# Reshaping a nanobody interface with the bacterial spore protein SP21

Target, SP21: MRYRRLTYTYTVTTSLPPWETFARPSVPPTHAWRPDADVFETREAYTVIVDLAGVTEDEVELLLYPNALVVQGARRPPRQEADGVYHVAGIRYGPFRLEVGFASAVVAERVTAHLERGMLRIELPKVGGAR

Starting nanobody: QVQLVESGGGLVQPGGSLRLSCAASGISGKKYSGGWYRQAPGKQRELVARSTSRGILNYADSVKGRFTISRDNDKSTVYLQMNSLKPEDTAVYYCNIRIRLSSLGLYEDSWGQGTQVTVSS

Modelled complex:
């Protein structure tokens, strides 16, 4: 079965982005989970949408490179009574990281981002594209 | 685009000194955070020193008292003065510049290509 409808990042990031070849850590955060995301492209821009339910603006960091975007941060688990037990613990918590590579370079000063109701939306205009 | 040119690396004897420079282009008039990282063969990259746009300085414990970060905003240059060098300081040193683009924590992140520092007896 082909995963043609899976995350765009799975099919785009088959090699390290150029910025990773210089000074990236050799050991990524060990338990970082990958948020679900969509990457949409027009002639003029990329749109990246990331599912970050339960994450606030002060818990996410966006690192922009000419041909890549890194979304990272941490999602805090809820506090629980010490003598309790989980019967199911399926929600991913702790550090997260998503890396998205772009074939076309983006215009950093025109990038916008908005987090609403746990959905992060990032608009990345391409170099040489119309607004 | 921000471009970074690192210089000042080389071979030095233990106890010696080096001064690294990171000249940044394309950041004139922008508030930025500048820092130095290093990576020895087979090791993880680590922060050495960082100077925030507000002038707050952070140092790795292993270099406190020996290394000093500074910057010249008129020249858009970040410096790392390294004194009392030890063999364990041997690594490739990378300059990093970050410019904040929005209140959401969006940063334009830029890395130099690295400059080798070798401390050997």
């Amino acid at each position: 079965m082909r995963y043609r409808r899976l995350t765009y990042t799975y099919t785009v990031t088959t090699s390290l982005p150029p910025w990773e070849t210089f000074a990236r850590p050799s050991v990524p955060p060990t338990h970082a989970w990958r948020p679900d995301a969509d990457v949409f492209e027009t002639r003029e821009a990329y749109t990246v949408i990331v599912d970050l339910a339960g994450v606030t603006e002060d818990e996410v960091e966006l690192l922009l490179y000419p041909n890549a975007l890194v979304v990272q941060g941490a999602r805090r688990p809820p506090r629980q009574e010490a003598d309790g037990v989980y019967h199911v613990a399926g929600i991913r918590y702790g550090p997260f990281r998503l890396e998205v590579g772009f074939a076309s370079a983006v215009v950093a000063e025109r990038v916008t981002a908005h987090l609403e109701r746990g959905m992060l939306r990032i608009e990345l205009p391409k170099v040489g594209g119309a607004r | 685009q921000v471009q970074l040119v690192e210089s000042g690396g080389g071979l030095v004897q233990p106890g010696g000194s080096l001064r690294l420079s990171c000249a940044a282009s394309g950041i004139s008039g922008k508030k930025y955070s500048g820092g130095w990282y290093r990576q020895a063969p087979g090791k993880q990259r680590e922060l050495v020193a960082r100077s925030t746009s507000r002038g707050i300085l952070n140092y790795a414990d292993s270099v406190k008292g020996r290394f000093t970060i500074s910057r010249d905003n008129d020249k858009s240059t970040v410096y790392l003065q390294m004194n009392s060098l030890k063999p364990e300081d041997t690594a490739v040193y990378y300059c990093n510049i970050r410019i904040r683009l929005s209140s959401l924590g969006l940063y334009e992140d830029s890395w130099g290509q690295g400059t080798q520092v070798t401390v050997s007896s």

The site centred on the SP21 strand from Val60 to Tyr65. The nanobody's CDR3 lay along it, forming backbone hydrogen bonds with target Leu62 and Leu64. Its side chains reached target Glu61 and Leu63 on one face and a hydrophobic patch around target Leu62 and Val111 on the other.

All structures and changes in binding described here were computed, not measured. Numbering is sequential along each chain and follows no antibody scheme.

## CDR3 along the target strand

Trial 1 applied p.Tyr107Thr/p.Glu108Tyr/p.Asp109Leu to the starting design, the initial reference. Binder Tyr107 had rested against target Glu61 and Leu63, binder Glu108 against target Ala108, and binder Asp109 had hydrogen-bonded to target Leu64 and Tyr65. The variant scored far below the reference. It could not be placed reliably, and no single mutation could be blamed.

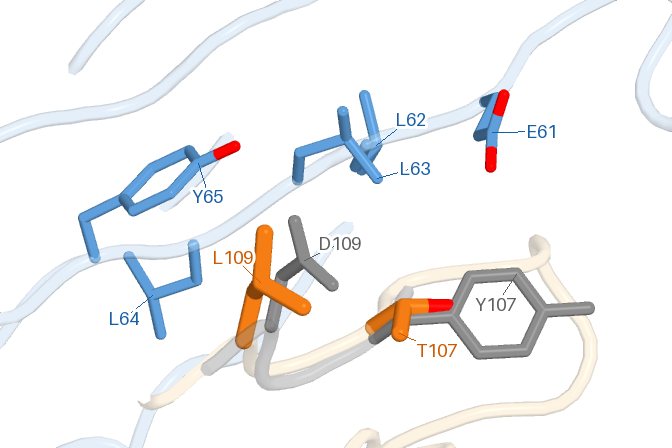
p.Tyr107Thr and p.Asp109Leu beside target Glu61 to Tyr65, with old side chains gray, new ones orange and target residues blue. The close-ups each come from a single predicted structure, whose polar contacts are dashed; the description keeps to bonds found in a majority of the models.

Trial 2 made p.Tyr107Met alone, replacing the ring over target Glu61 and Leu63. The modelled interaction became far weaker, and its geometry was uncertain. A flexible methionine probably could not reproduce the flat packing surface of tyrosine.

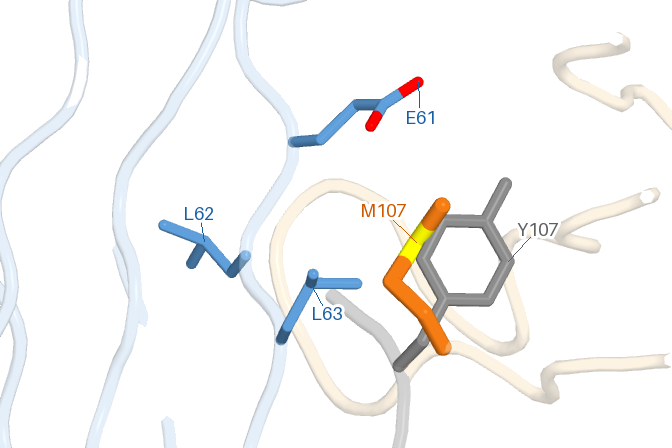
p.Tyr107Met beside target Glu61, Leu62 and Leu63.

In trial 3, p.Gly105Asn added a side chain where glycine had offered only a backbone hydrogen bond to target Leu62. This design scored above the reference and replaced it. Asparagine kept that bond and also hydrogen-bonded to the backbone of target Glu57 and Val60, which likely helped secure the loop.

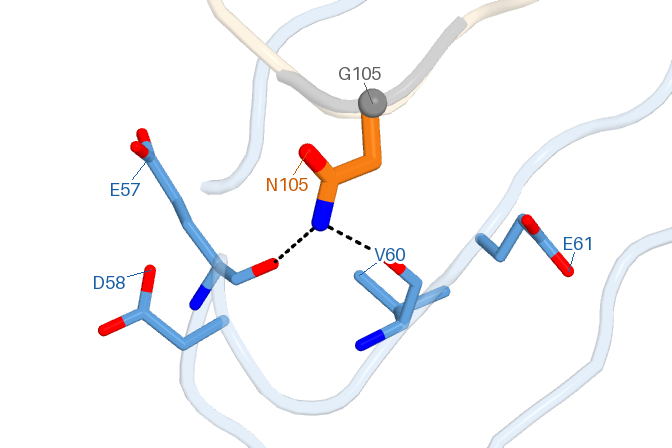
p.Gly105Asn with target Glu57, Asp58, Val60 and Glu61.

## The hydrophobic patch and the Glu61 face

Trial 4, p.Leu106Phe, enlarged a residue touching target Leu62 and Val111. The modelled interaction got stronger, and the mutation was carried forward. The ring additionally reached target Leu69, Ala113 and Ile122, while binder Leu101 gained contact with target Leu64 and Val111. Fuller coverage of the patch plausibly explained the gain in this background.

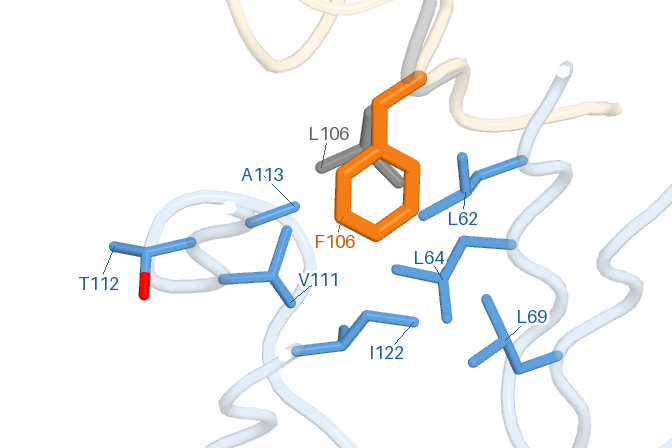
p.Leu106Phe among target Leu62, Leu69, Val111, Ala113 and Ile122.

Trial 5 combined p.Arg98Ser/p.Leu101Arg/p.Tyr107Leu. Binder Arg98 had formed a salt bridge with target Glu61, Leu101 had touched target Leu64, Ala108 and Val111, and Tyr107 had covered target Glu61 and Leu63. The result fell far below the reference, with no dependable placement. Removing the salt bridge, putting charge on a nonpolar surface or losing the ring could each have contributed.

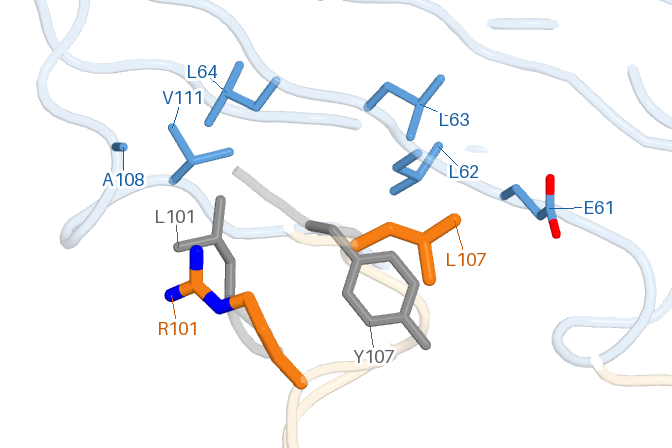
p.Tyr107Leu and p.Leu101Arg with target Glu61 to Leu64, Ala108 and Val111.

Trial 6 changed only the salt-bridge partner of target Glu61, through p.Arg98Tyr. A much weaker modelled interaction followed. The binding mode was unresolved, but neutral tyrosine cannot pair charges with glutamate, suggesting that the arginine's charge mattered.

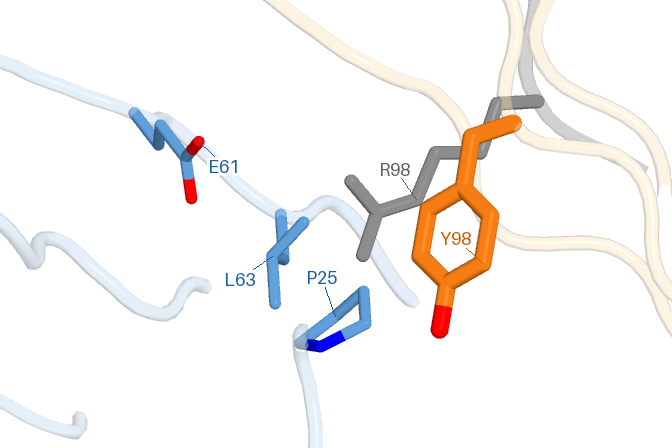
p.Arg98Tyr near target Pro25, Glu61 and Leu63.

## The middle of CDR3

Trial 7 introduced p.Asn105Gln/p.Phe106Trp/p.Tyr107Met. In the reference, these binder residues had respectively bonded to the target Val60 backbone, covered the hydrophobic patch and lain across target Glu61 and Leu63. The variant scored far below it and yielded no trustworthy contacts. Methionine at 107 had already been costly alone, so the other mutations could not be judged.

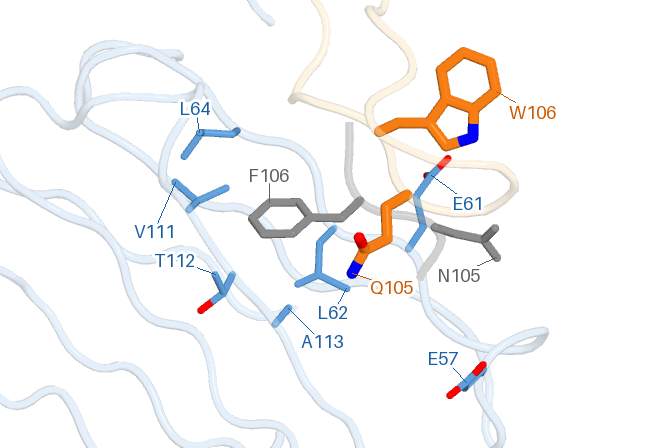
p.Phe106Trp and p.Asn105Gln overlaid on the earlier design's pose, near target Glu57, Glu61, Leu62 and Val111.

Trial 8 altered the same residues, with the same original contacts, through p.Asn105Thr/p.Phe106Tyr/p.Tyr107Trp. The modelled interaction weakened sharply, leaving the nanobody's position uncertain. A hydroxyl in the hydrophobic patch, a bulkier ring at 107 and branching at 105 were all possible causes.

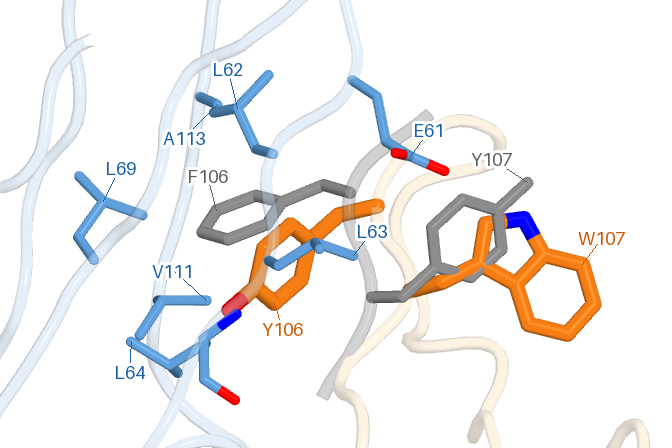
p.Phe106Tyr and p.Tyr107Trp overlaid on the earlier design's pose, near target Glu61 to Leu64, Leu69 and Val111.

With p.Phe106Gly, trial 9 removed the ring contacting target Leu62, Leu69, Val111, Ala113 and Ile122. It scored far below the reference. Glycine only grazed target Leu62, the nanobody shifted, and binder Asn105 lost its bond to target Val60. The patch apparently needed a hydrophobic side chain here, and glycine may also have loosened the loop.

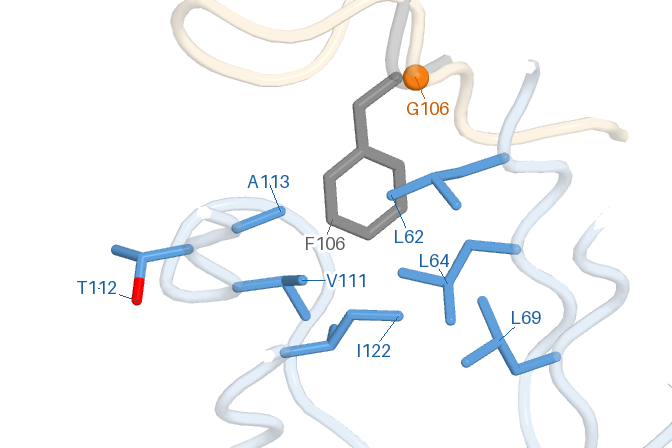
p.Phe106Gly among target Leu62, Leu69, Val111, Ala113 and Ile122.

Trial 10, p.Leu104Gly, removed a side chain lying against target Glu57, Ala113 and His114. The modelled interaction got weaker, though less drastically than in trial 9. Glycine made no lasting contact and the pose moved. Binder Asn105 now touched target Glu61, but binder Leu101 lost target Val111, and binder Phe106 lost target Leu69 and Ala113. The leucine had probably helped seat its neighbours.

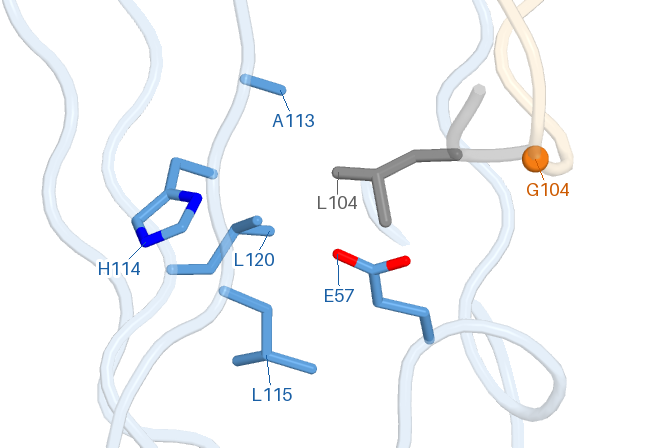
p.Leu104Gly beside target Glu57, Ala113 and His114.

## The surface over Glu61 and Leu63

Trial 11 made p.Tyr107Leu on its own, exchanging the ring over target Glu61 and Leu63 for an aliphatic group. The design landed far below the reference. Leucine retained the backbone bonds to target Leu62 and Leu64 and still touched Leu63, but no longer Glu61. Strand pairing and hydrophobicity therefore seemed insufficient without tyrosine's reach or shape.

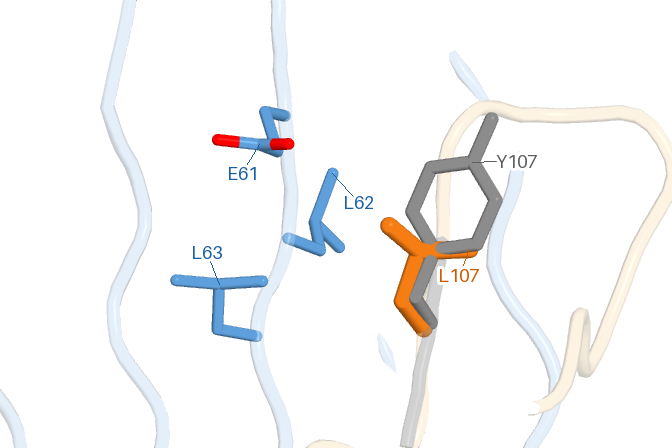
p.Tyr107Leu beside target Glu61, Leu62 and Leu63.

In trial 12, p.Tyr107Val replaced the same ring with a short, branched side chain. The modelled interaction was again far weaker, and no reliable complex emerged. Valine generally suits strands, but was probably too small to span this surface.

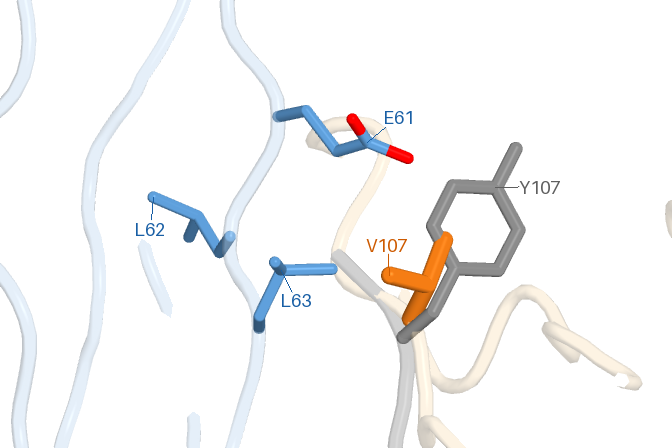
p.Tyr107Val beside target Glu61, Leu62 and Leu63.

## The acidic rim and neighbouring loops

Trial 13 combined p.Lys30Arg/p.Asn105Arg/p.Asp109Glu. Lys30, in the binder's CDR1, had formed a salt bridge with target Glu109. Binder Asn105 had bonded to the backbone of target Val60 and Leu62, and binder Asp109 had contacted target Leu63, Leu64 and Tyr65. The combination scored above the reference and took its place.

Binder Arg105 kept those backbone bonds, added one to the target Asp58 backbone, and lay against target Glu61 in a salt bridge. Binder Arg30 kept its salt bridge and added packing against target Glu109, while the binder's own Glu109 held target Leu64 and Tyr65 but lost Leu63. A long, positive side chain at 105 plausibly suited this acidic region, although no mutation was tested alone.

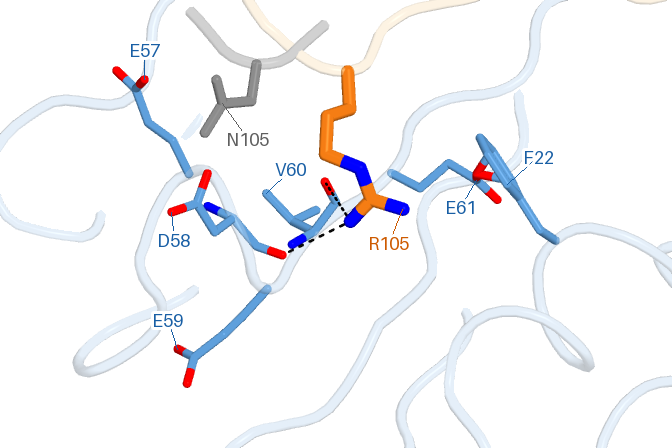
p.Asn105Arg with target Phe22 and Glu57 to Glu61.

Trial 14 made p.Arg98Gly/p.Leu101Tyr/p.Tyr107Phe. The arginine had paired with target Glu61, the leucine had touched target Leu64, Ala108 and Val111, and the tyrosine had covered target Glu61 and Leu63. The modelled interaction became far weaker, without a credible pose. Losing Arg98 may have been enough, so the value of the Tyr107 hydroxyl remained unknown.

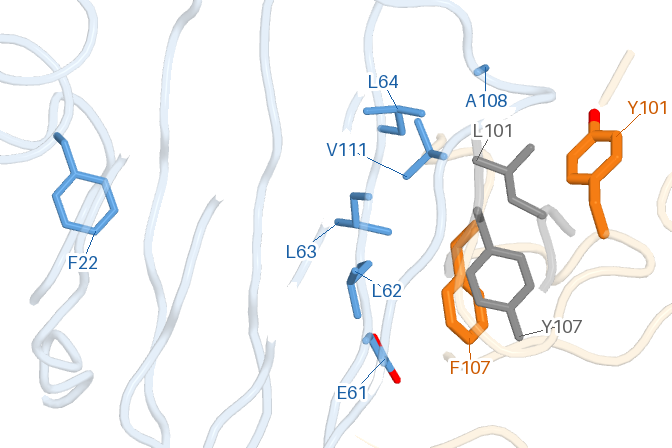
p.Tyr107Phe and p.Leu101Tyr with target Glu61 to Leu64, Ala108 and Val111.

Trial 15, p.Arg54Asp/p.Ile56Thr/p.Phe106Leu, changed two CDR2 residues that lacked stable target contacts, plus the ring in the hydrophobic patch. It scored about level with the reference, which was retained. The CDR2 positions stayed disengaged, and binder Leu106 touched only target Leu62 and Val111. Binder Arg30 and Leu101 also lost some packing. The contacts did not explain the tie, which suggested that phenylalanine's advantage depended on context or was offset by the other mutations.

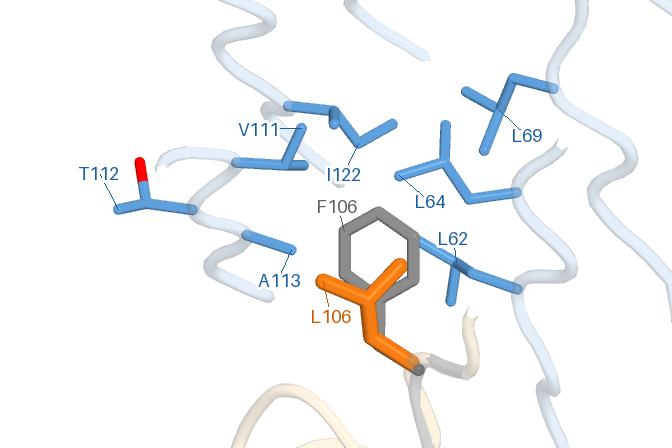
p.Phe106Leu among target Leu62, Leu69, Val111, Ala113 and Ile122.

Trial 16 repeated p.Tyr107Val in the newer reference, where tyrosine still lay over target Glu61 and Leu63. The variant scored far below that reference and could not be positioned with confidence. The mutations from trial 13 apparently could not compensate for the missing ring.

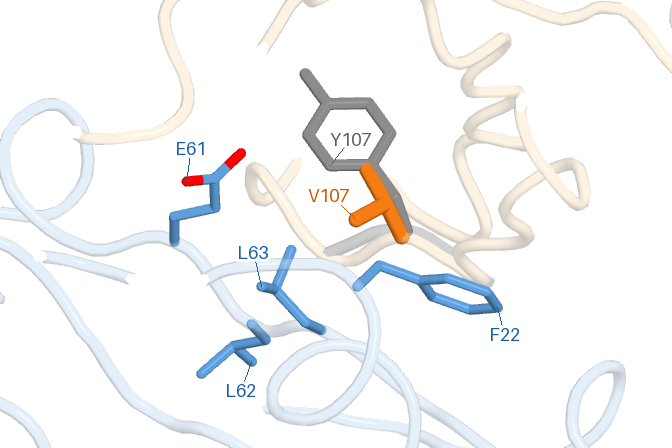
p.Tyr107Val with target Phe22, Glu61, Leu62 and Leu63.

## The whole interface

The best design came from trial 13 and carried p.Lys30Arg/p.Gly105Arg/p.Leu106Phe/p.Asp109Glu relative to the start. It scored far above the starting nanobody, and its interface was predicted with confidence.

Final nanobody: QVQLVESGGGLVQPGGSLRLSCAASGISGRKYSGGWYRQAPGKQRELVARSTSRGILNYADSVKGRFTISRDNDKSTVYLQMNSLKPEDTAVYYCNIRIRLSSLRFYEESWGQGTQVTVSS

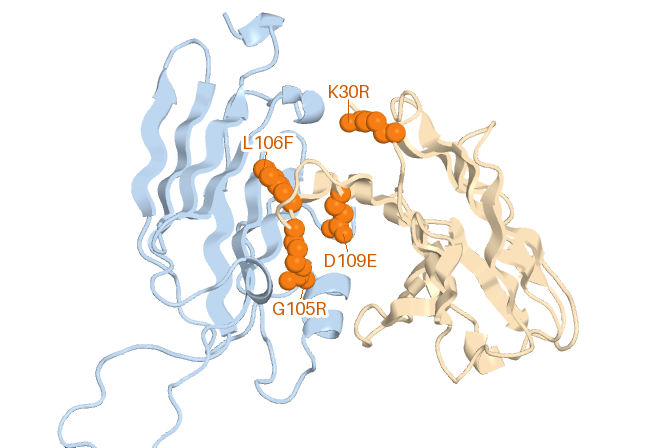
The final complex, with SP21 pale blue, the nanobody pale orange and side chains that differ from the start as orange spheres.

The predictions favored a CDR3 that pairs its backbone with target Leu62 and Leu64 and covers both faces of that strand. On one face, they favored binder Tyr107 over target Glu61 and Leu63, with binder Arg98 supplying a salt bridge. On the other, they favored hydrophobic binder residues: Leu104, phenylalanine at 106 (leucine was level in one combination) and probably Leu101, which was never changed alone.

At binder position 105, the preference was for a side chain able to hydrogen-bond to the target backbone: asparagine, or arginine alongside binder Arg30 and Glu109. The predictions argued against aliphatic replacements for Tyr107, glycine at 104 or 106, and giving up the positive charge at 98.